Designing a minibinder against a bacterial cytidylyltransferase

The target is 2-C-methyl-D-erythritol 4-phosphate cytidylyltransferase from Bacillota, an enzyme of isoprenoid precursor synthesis. The site comprises its N-terminal helix and flanking residues, a nearby loop, and one face of a helix further along the chain.

Target sequence: MFEFIIKNKKSFSTAAVIVAAGNSSRMNYQDKQFIDILGKPVLAHTLTAFQKAPSIDGIFVVSREQDILIVSDIIKAFNITKAVSVAPGGETRTESVKSGINAVGDYDYIAIHDGARPCVLPEHIDNVVDAAVRTGAAALGCPACDTLKSVDAHLNIIGTVERKGIWQIQTPQVFKSEIIKKAYEYAQKNDLTATDDCGLVELIGVSITVVEGTASNVKLTRQEDLSLICSILAQNQETS

The starting binder has 69 residues and three helices: SSEEEIEEEERGARQEVREEMEKRGYENSPEAAIQLLQELMELIDEEGLSPIIYFVVRRMRDEYRRRLQ

A model of the two together, with the target as the first chain:
């Protein structure tokens, strides 16, 4: 019964790099990844989503050095059995992601995700991996829904930006390992930066596929995001 | 793995699933087809089998789900 399917062992492996090394910037709390929501730290919700995604084989967390023990405790407490290591990050997101890529070792694909996006759905993680396996590089995103204007340094509207074809890019962002490693090497060698990992991959001329997700994949950036995230996580628990 | 290897896995998986659906008479029973495909997805995950095949089986399940809606 299903003899062909059963013979086909795992043909590739995917690691997740969860970036949780940022300092608080716009919040009253210094350690936003550890705020409890529905009885779990924000980071635990994020790790649980990746734990539940069938396409993720190993989880590598990048944290501040002072947080490594706290993160290790979270991994144990919430049964994150796919977790492989917790590595220290750097002063910037780029340095922290590079630390995570170095810790991954020998995986075929690397999914890079913001630790502060606890609402990501396991199904959407899998969708981005599926796309990256086919094209080499993919990222989760949503079409822009608000009217977009360009604005000068004095906050005067210059004009309307055509919204059609404009997307807000989220994480996970998933890449064939050789692609993302090459992008980070190129960026370091040429002293280049980008706002996300897709930006670095674009610099080496690789096309990136966007996979449609939901606006519910909120990044915890500001205090007011907490109540929204709590509502989304509560609803996700009711439907699982 | 190459594009050719991926396509081979996909074709083989689709073929085998279709053959099993025909054997069970599930072609015209979306509910039974969805249940079989969900059980197969669980097997693929539990046994650590090909993710390519997991994604194919999930797409086939979603095709049947759309027929119910």
């Amino acid at each position: 019964m299903f003899e062909f399917i059963i013979k086909n062992k795992k043909s590739f492996s995917t690691a997740a790099v969860i970036v949780a090394a940022g300092n608080s910037s716009r919040m009253n709390y210094q350690d936003k990844q550890f705020i409890d929501i529905l009885g779990k730290p924000v980071l635990a919700h994020t790790l649980t989503a990746f734990q539940k995604a069938p396409s993720i084989d190993g989880i590598f967390v990048v944290s501040r050095e002072q947080d490594i023990l706290i993160v290790s405790d979270i991994i144990k407490a919430f049964n994150i059995t796919k977790a492989v290591s917790v590595a220290p990050g750097g002063e910037t997101r780029t340095e922290s992601v590079k630390s995570g890529i170095n810790a991954v070792g020998d995986y075929d694909y690397i999914a890079i995700h913001d630790g502060a996006r606890p609402c990501v759905l396991p199904e959407h993680i899998d969708n981005v991996v599926d796309a990256a396996v086919r094209t080499g590089a993919a990222a989760l995103g949503c079409p822009a829904c608000d009217t977009l204007k360009s604005v000068d340094a004095h906050l005067n509207i210059i004009g309307t930006v055509e919204r059609k074809g404009i997307w807000q890019i989220q994480t996970p962002q998933v890449f064939k390992s050789e692609i993302i490693k090459k992008a980070y090497e190129y960026a370091q060698k040429n002293d280049l930066t980008a706002t996300d990992d897709c930006g670095l991959v674009e610099l080496i001329g690789v096309s990136i596929t966007v996979v449609e997700g939901t606006a519910s994949n909120v990044k915890l950036t500001r205090q007011e995001d907490l109540s929204l995230i709590c509502s989304i996580l509560a609803q996700n628990q009711e439907t699982s | 793995s190459s594009e050719e290897e991926i396509e081979e896995e996909e074709r083989g998986a689709r073929q085998e699933v279709r053959e099993e659906m025909e054997k069970r008479g599930y072609e015209n029973s979306p509910e039974a087809a969805i249940q079989l495909l969900q059980e197969l997805m669980e097997l693929i995950d539990e046994e650590g089998l090909s993710p390519i095949i997991y994604f194919v089986v999930r797409r086939m399940r979603d095709e049947y789900r759309r027929r119910l809606q």

Every structure here is predicted, and every outcome comes from scoring a modelled interface, with no experiment to confirm it. Edits are always made in the binder, and each mutant is compared with the parent, the best design up to that point.

1. Q: Binder L36 rests on target F2, and binder R58 hydrogen-bonds to target N127. What does L36->M + R58->M do? A: Computed binding goes down sharply, and the mutant cannot be placed reliably on the target. Methionine lacks arginine's hydrogen-bond donors, which may matter, though the edit beside target F2 could also be responsible.

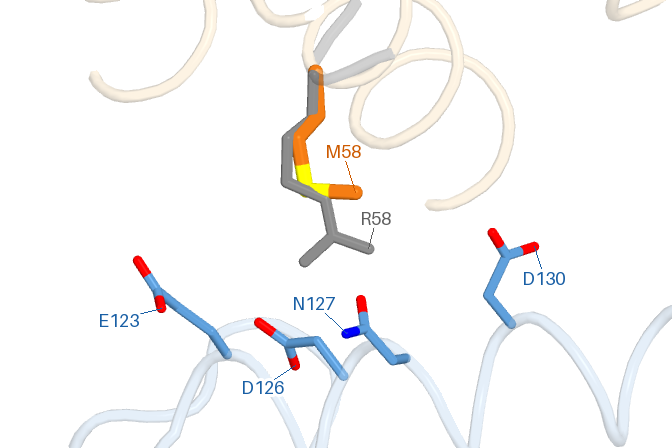
R58->M is overlaid on the parent's pose, with the old side chain gray, the new one orange, and target E123, D126, N127 and D130 blue. Throughout, dashed lines are the polar contacts of just the one model drawn; only those that persist from model to model count as bonds in the text.

2. Q: Binder I6 grazes target V133, while binder E16 lies against target F2, E3 and F4 and hydrogen-bonds to the backbone of target E3, F4 and I5. How does I6->T + E16->W fare? A: It is far inferior by the score, and its position is uncertain. A carboxylate can cap the exposed backbone amides at the start of a helix, a job tryptophan probably cannot take over.

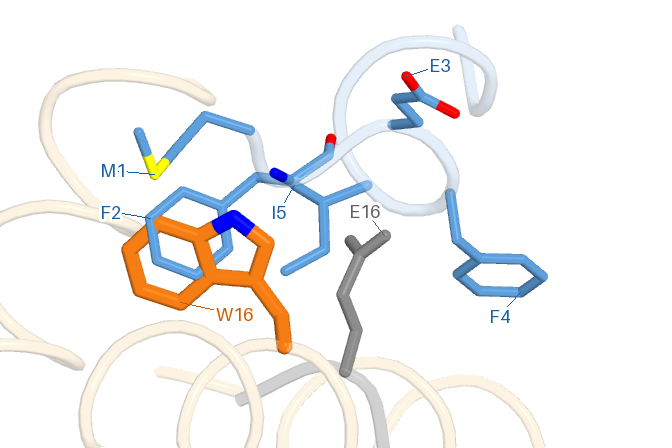
E16->W is overlaid on the parent's pose beside target M1 through I5.

3. Q: Binder E9 only brushes target F4, N8 and S11, and binder P51, at the start of helix 3, touches target K10 and F12. What follows from E9->L + P51->I? A: Computed binding goes up greatly, and this mutant becomes the parent. L9 settles against target N8, and I51 against target P54 and S55. Binder I53 also gains target F4, and binder F55 gains target V129. The new nonpolar side chains may fit the target's loops more closely, but neither edit can be credited alone.

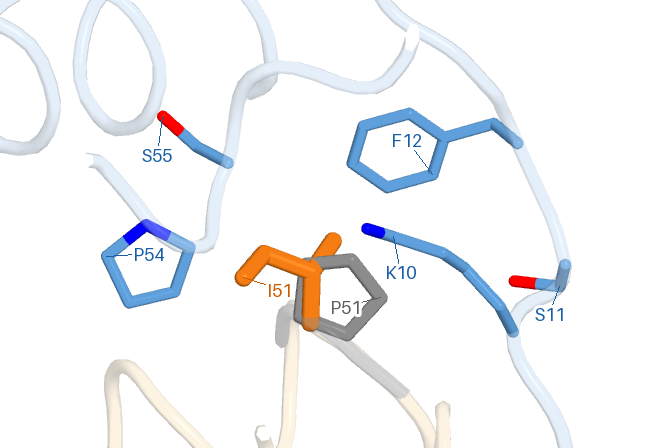
P51->I is shown with target K10, S11, F12, P54 and S55.

4. Q: Binder D45 touches target P54, and binder F55 spans target S55, D126, V129 and D130. What happens with D45->V + F55->V? A: The mutant is expected to be a stronger binder, and both edits carry forward into the new parent. V45 stays on target P54, while V55 keeps only target D130. Binder I6, L49 and I51 gain target R134, K9 and K10, respectively. Binder I53 leaves target F4, and binder R59 no longer sits near the like charge of target R134. Valine may suit the proline ring better than aspartate does, or removing the bulky phenylalanine may let its neighbours settle.

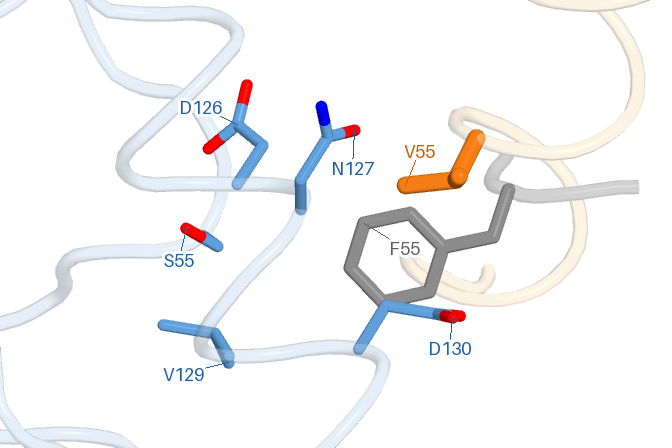
F55->V is shown with target S55, D126, N127, V129 and D130.

5. Q: Binder E8 skims target F4, and binder S50, in a loop, lies against target N8, their backbones hydrogen-bonded. What is the effect of E8->R + S50->Q? A: Computed binding goes down steeply, and no dependable complex emerges. The closely fitted loop may lack room for glutamine, although the charge reversal is another candidate.

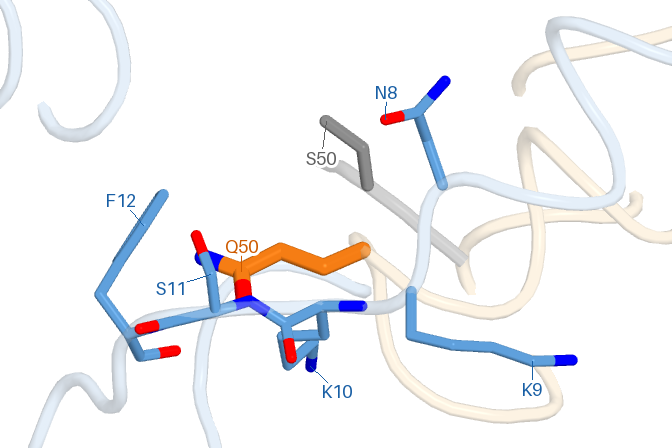
S50->Q is overlaid on the parent's pose near target N8 through F12.

6. Q: Binder L43 contacts target I6, and binder I53 contacts target I5 and N8. How does L43->A + I53->M compare? A: It is expected to be a much weaker binder, with no clear placement. Shortening one side chain and making the other more flexible plausibly loosens the hydrophobic surface holding the target's N-terminal helix.

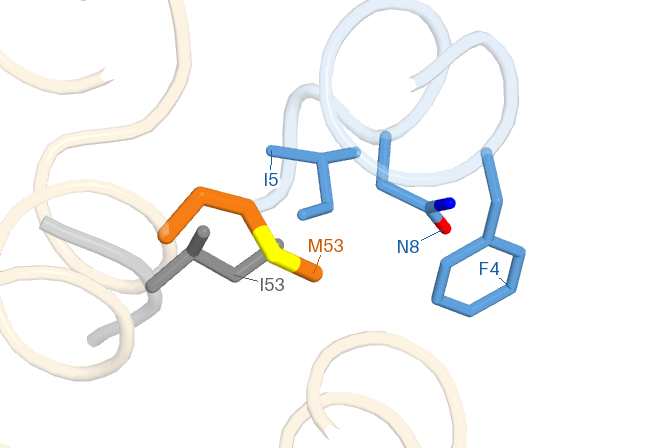
I53->M is shown with target F4, I5 and N8.

7. Q: Binder E16 caps the target's N-terminal helix, and binder L43 meets target I6. What comes of E16->L + L43->A? A: The mutant is far inferior by the score. L16 touches only target F4, and A43 makes no lasting contact. Binder I51 gains target D126, but binder I6 and A13 lose target V133 and I5, and binder G48 loses its backbone bond to target K10. Removing both cap and packing seems to unsettle the wider interface.

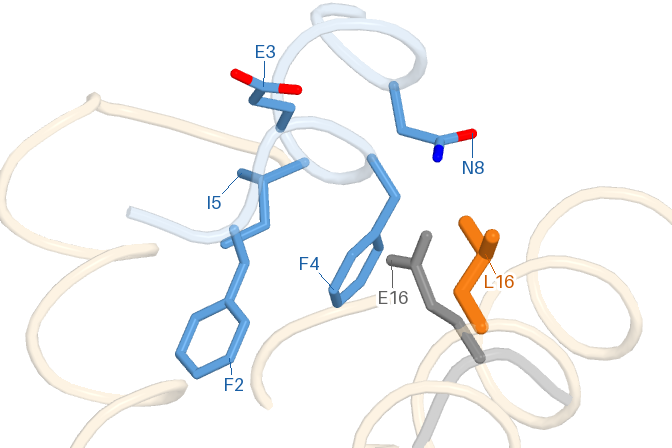
E16->L is shown with target F2 through I5 and N8.

8. Q: Binder L40 sits against target F2 and I5, and binder Y54 against target P54. Where does L40->W + Y54->L lead? A: Computed binding goes down a long way, and the prediction settles on no trustworthy arrangement. Tryptophan may crowd the target's N-terminal helix, while leucine may cover the proline less well than a flat ring.

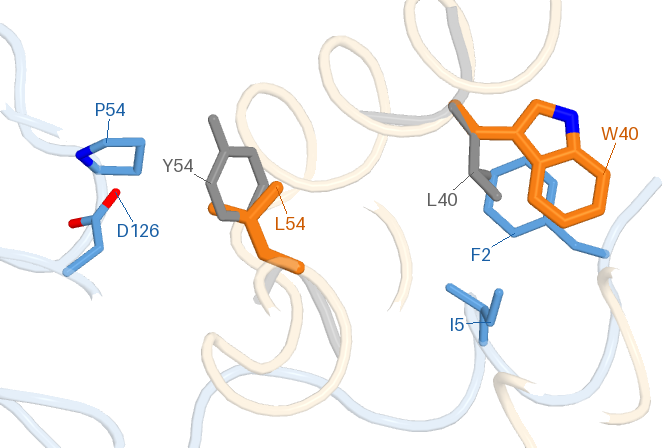
L40->W + Y54->L is shown with target F2, I5, P54 and D126.

9. Q: Binder G48 forms a backbone hydrogen bond with target K10, and binder I52 now touches target V133. What about G48->W + I52->W? A: A much weaker binder is expected, and its docking is unresolved. Glycine allows loop shapes that other residues resist, and either tryptophan could simply be too large.

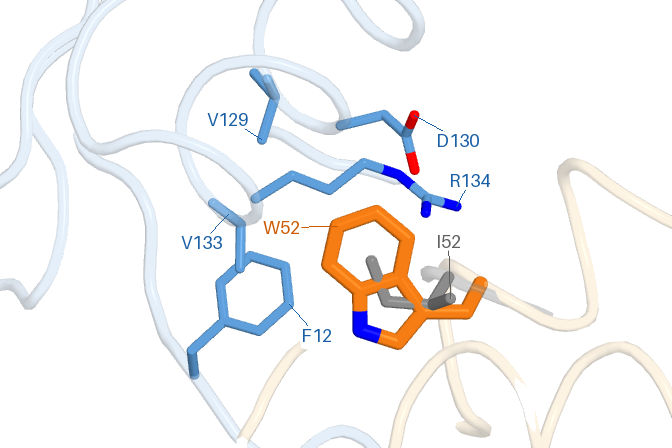
I52->W is shown with target F12, V129, D130, V133 and R134.

10. Q: Binder L36 lies on target F2, and binder R59 now hydrogen-bonds to target N127. What does L36->E + R59->T bring? A: By the score, it is greatly inferior. E36 still meets target F2, but T59 has no stable partner, and binder S50 and I51 lose their packing against target N8 and K10. A charge beside a phenyl ring is probably costly, and threonine seems too short to replace arginine.

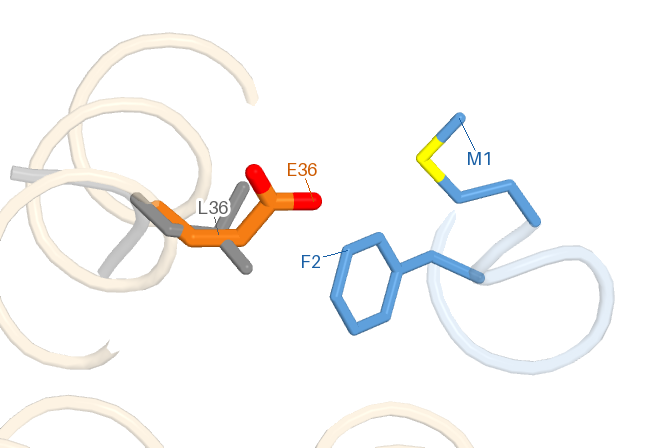
L36->E is shown with target M1 and F2.

11. Q: Binder E16 supplies the helix cap, and binder E20 touches target F2. How does shortening both, with E16->D + E20->D, turn out? A: Computed binding goes down heavily. Yet D16 keeps the backbone hydrogen bonds, D20 adds one to the backbone of target M1, and binder R58 gains a salt bridge with target E123. Binder R59 does lose target N127 and approach the positive target R134, but the contacts do not readily explain so large a drop.

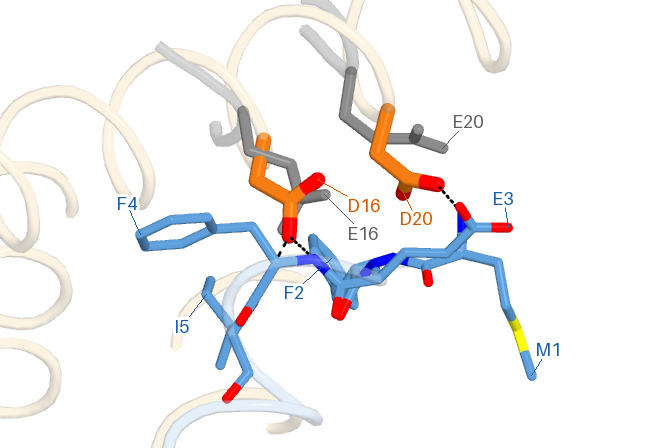
E16->D + E20->D is shown with target M1 through I5.

12. Q: Binder L36 contacts target F2, while binder R58 now lies along target E123, hydrogen-bonding to its backbone and to target N127. What results from L36->F + R58->I? A: The mutant is expected to be a far weaker binder and has no convincing bound position. Isoleucine cannot make arginine's polar contacts, and phenylalanine may fit poorly against target F2.

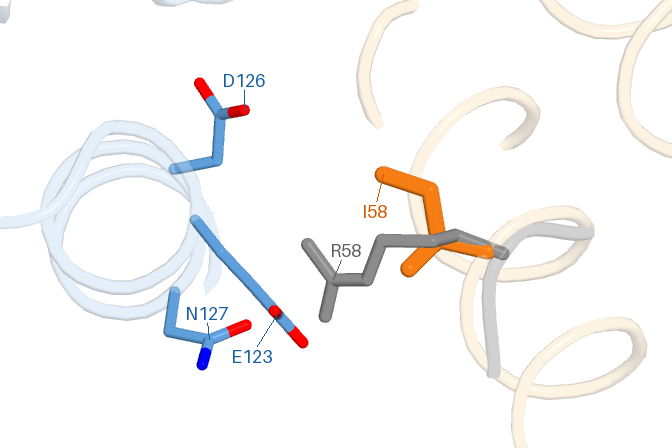
R58->I is shown with target E123, D126 and N127.

13. Q: Binder I6 rests on target V133 and R134, and binder E16 holds the backbone of target E3 through I5. How does I6->L + E16->M perform? A: It is markedly inferior by the score. L6 keeps only target R134, and M16 lies against target F2, F4 and I5 without hydrogen bonds. Binder A13 and I44 both lose target I5. Gains elsewhere, including a salt bridge from binder R58 to target E123, apparently cannot compensate.

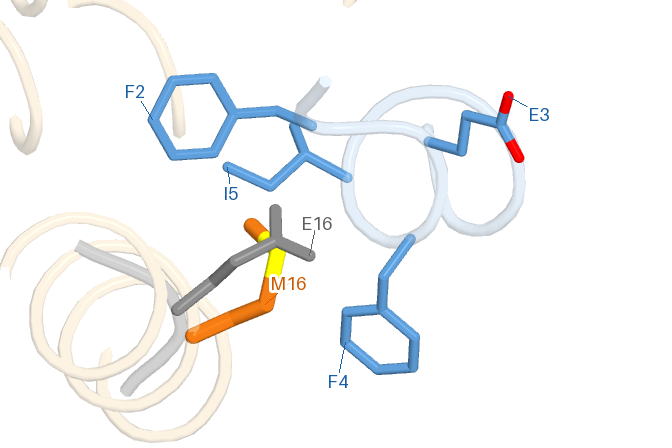
E16->M is shown with target F2, E3, F4 and I5.

14. Q: Binder I53 touches target I5 and N8, and binder R58 engages target E123 and N127. What does I53->M + R58->Y do? A: Computed binding goes down sharply, leaving the complex poorly defined. Every replacement tried at these positions accompanies a large loss, suggesting that isoleucine's shape and arginine's polar tip matter, though neither is tested alone.

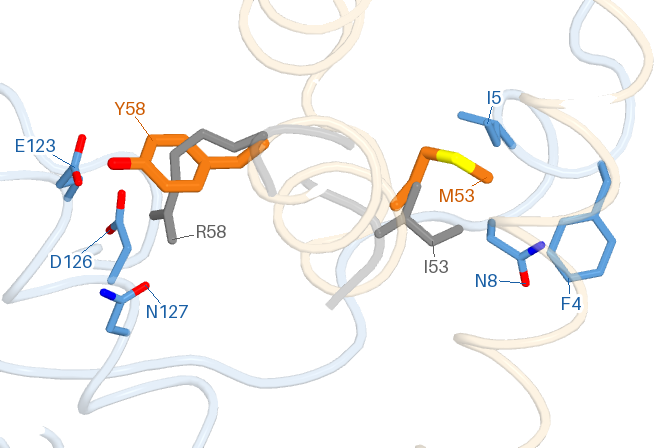
I53->M + R58->Y is overlaid on the parent's pose with target F4, I5, N8, E123, D126 and N127.

15. Q: Binder L49 nestles among target I5, I6, N8 and K9, and binder I51 touches target K10, P54 and S55. What happens with L49->G + I51->G? A: The mutant is expected to be a weaker binder. G49 only skims target N8 through K10, and G51 has no persistent contact, although binder E47 gains a backbone hydrogen bond to target K9. Lost packing and a floppier chain are the likely costs.

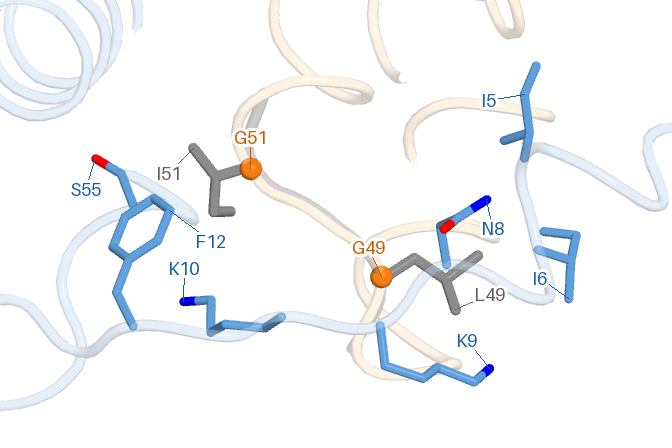
L49->G + I51->G is shown with target I5, I6, N8, K9, K10, F12 and S55.

16. Q: Binder E16 caps the target's N-terminal helix, and binder V45 meets target P54. How does E16->I + V45->Y fare? A: It is far inferior by the score. Y45 keeps target P54 and hydrogen-bonds to target K82, but I16 touches only target M1 and F4, and binder A13 and L40 lose target I5. The disturbed hold on that helix probably outweighs the new bond.

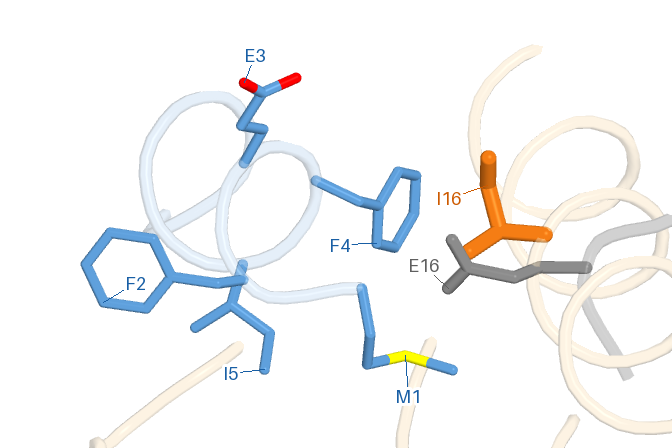
E16->I is shown with target M1 through I5.

The best design overall is mutant 4, carrying E9->L + D45->V + P51->I + F55->V. Its interface is confidently predicted, and it is expected to be a much stronger binder than the start.

Final sequence: SSEEEIEELERGARQEVREEMEKRGYENSPEAAIQLLQELMELIVEEGLSIIIYVVVRRMRDEYRRRLQ

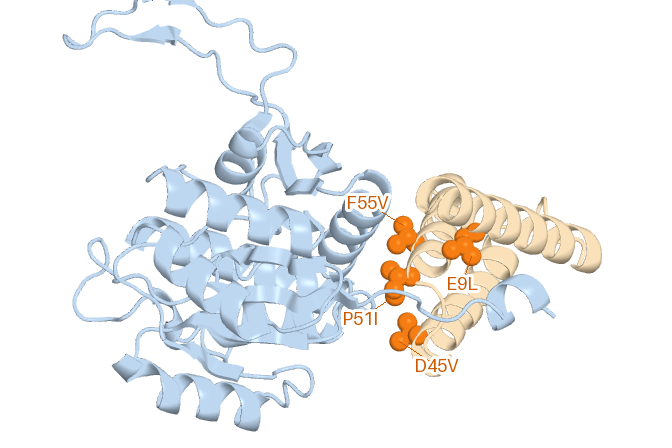
The final complex shows the target in pale blue and the binder in pale orange, with side chains that differ from the start as orange spheres.

Since all edits come in pairs, preferences at single positions are inferences. The predictions favor a nonpolar cradle for target F2, I5 and I6, built from binder A13, L36, L40, L43, I44, L49 and I53, with binder E16 capping that helix. They favor small binder residues, G48 and S50, pairing with the backbone of target K10 and N8, and aliphatic side chains at binder positions 9, 45 and 51 against the target's loops, alongside binder Y54. Facing the target's other helix, they favor binder I6, I52 and a compact V55, a salt bridge from binder E10 to target R134, and the long hydrogen-bond donors R58 and R59 reaching target N127.

The predictions disfavor hydrophobic replacements for binder E16 or R58, shortening binder E16 and E20 together, tryptophan in close-fitting positions, and adding charge to the cradle or stripping its side chains.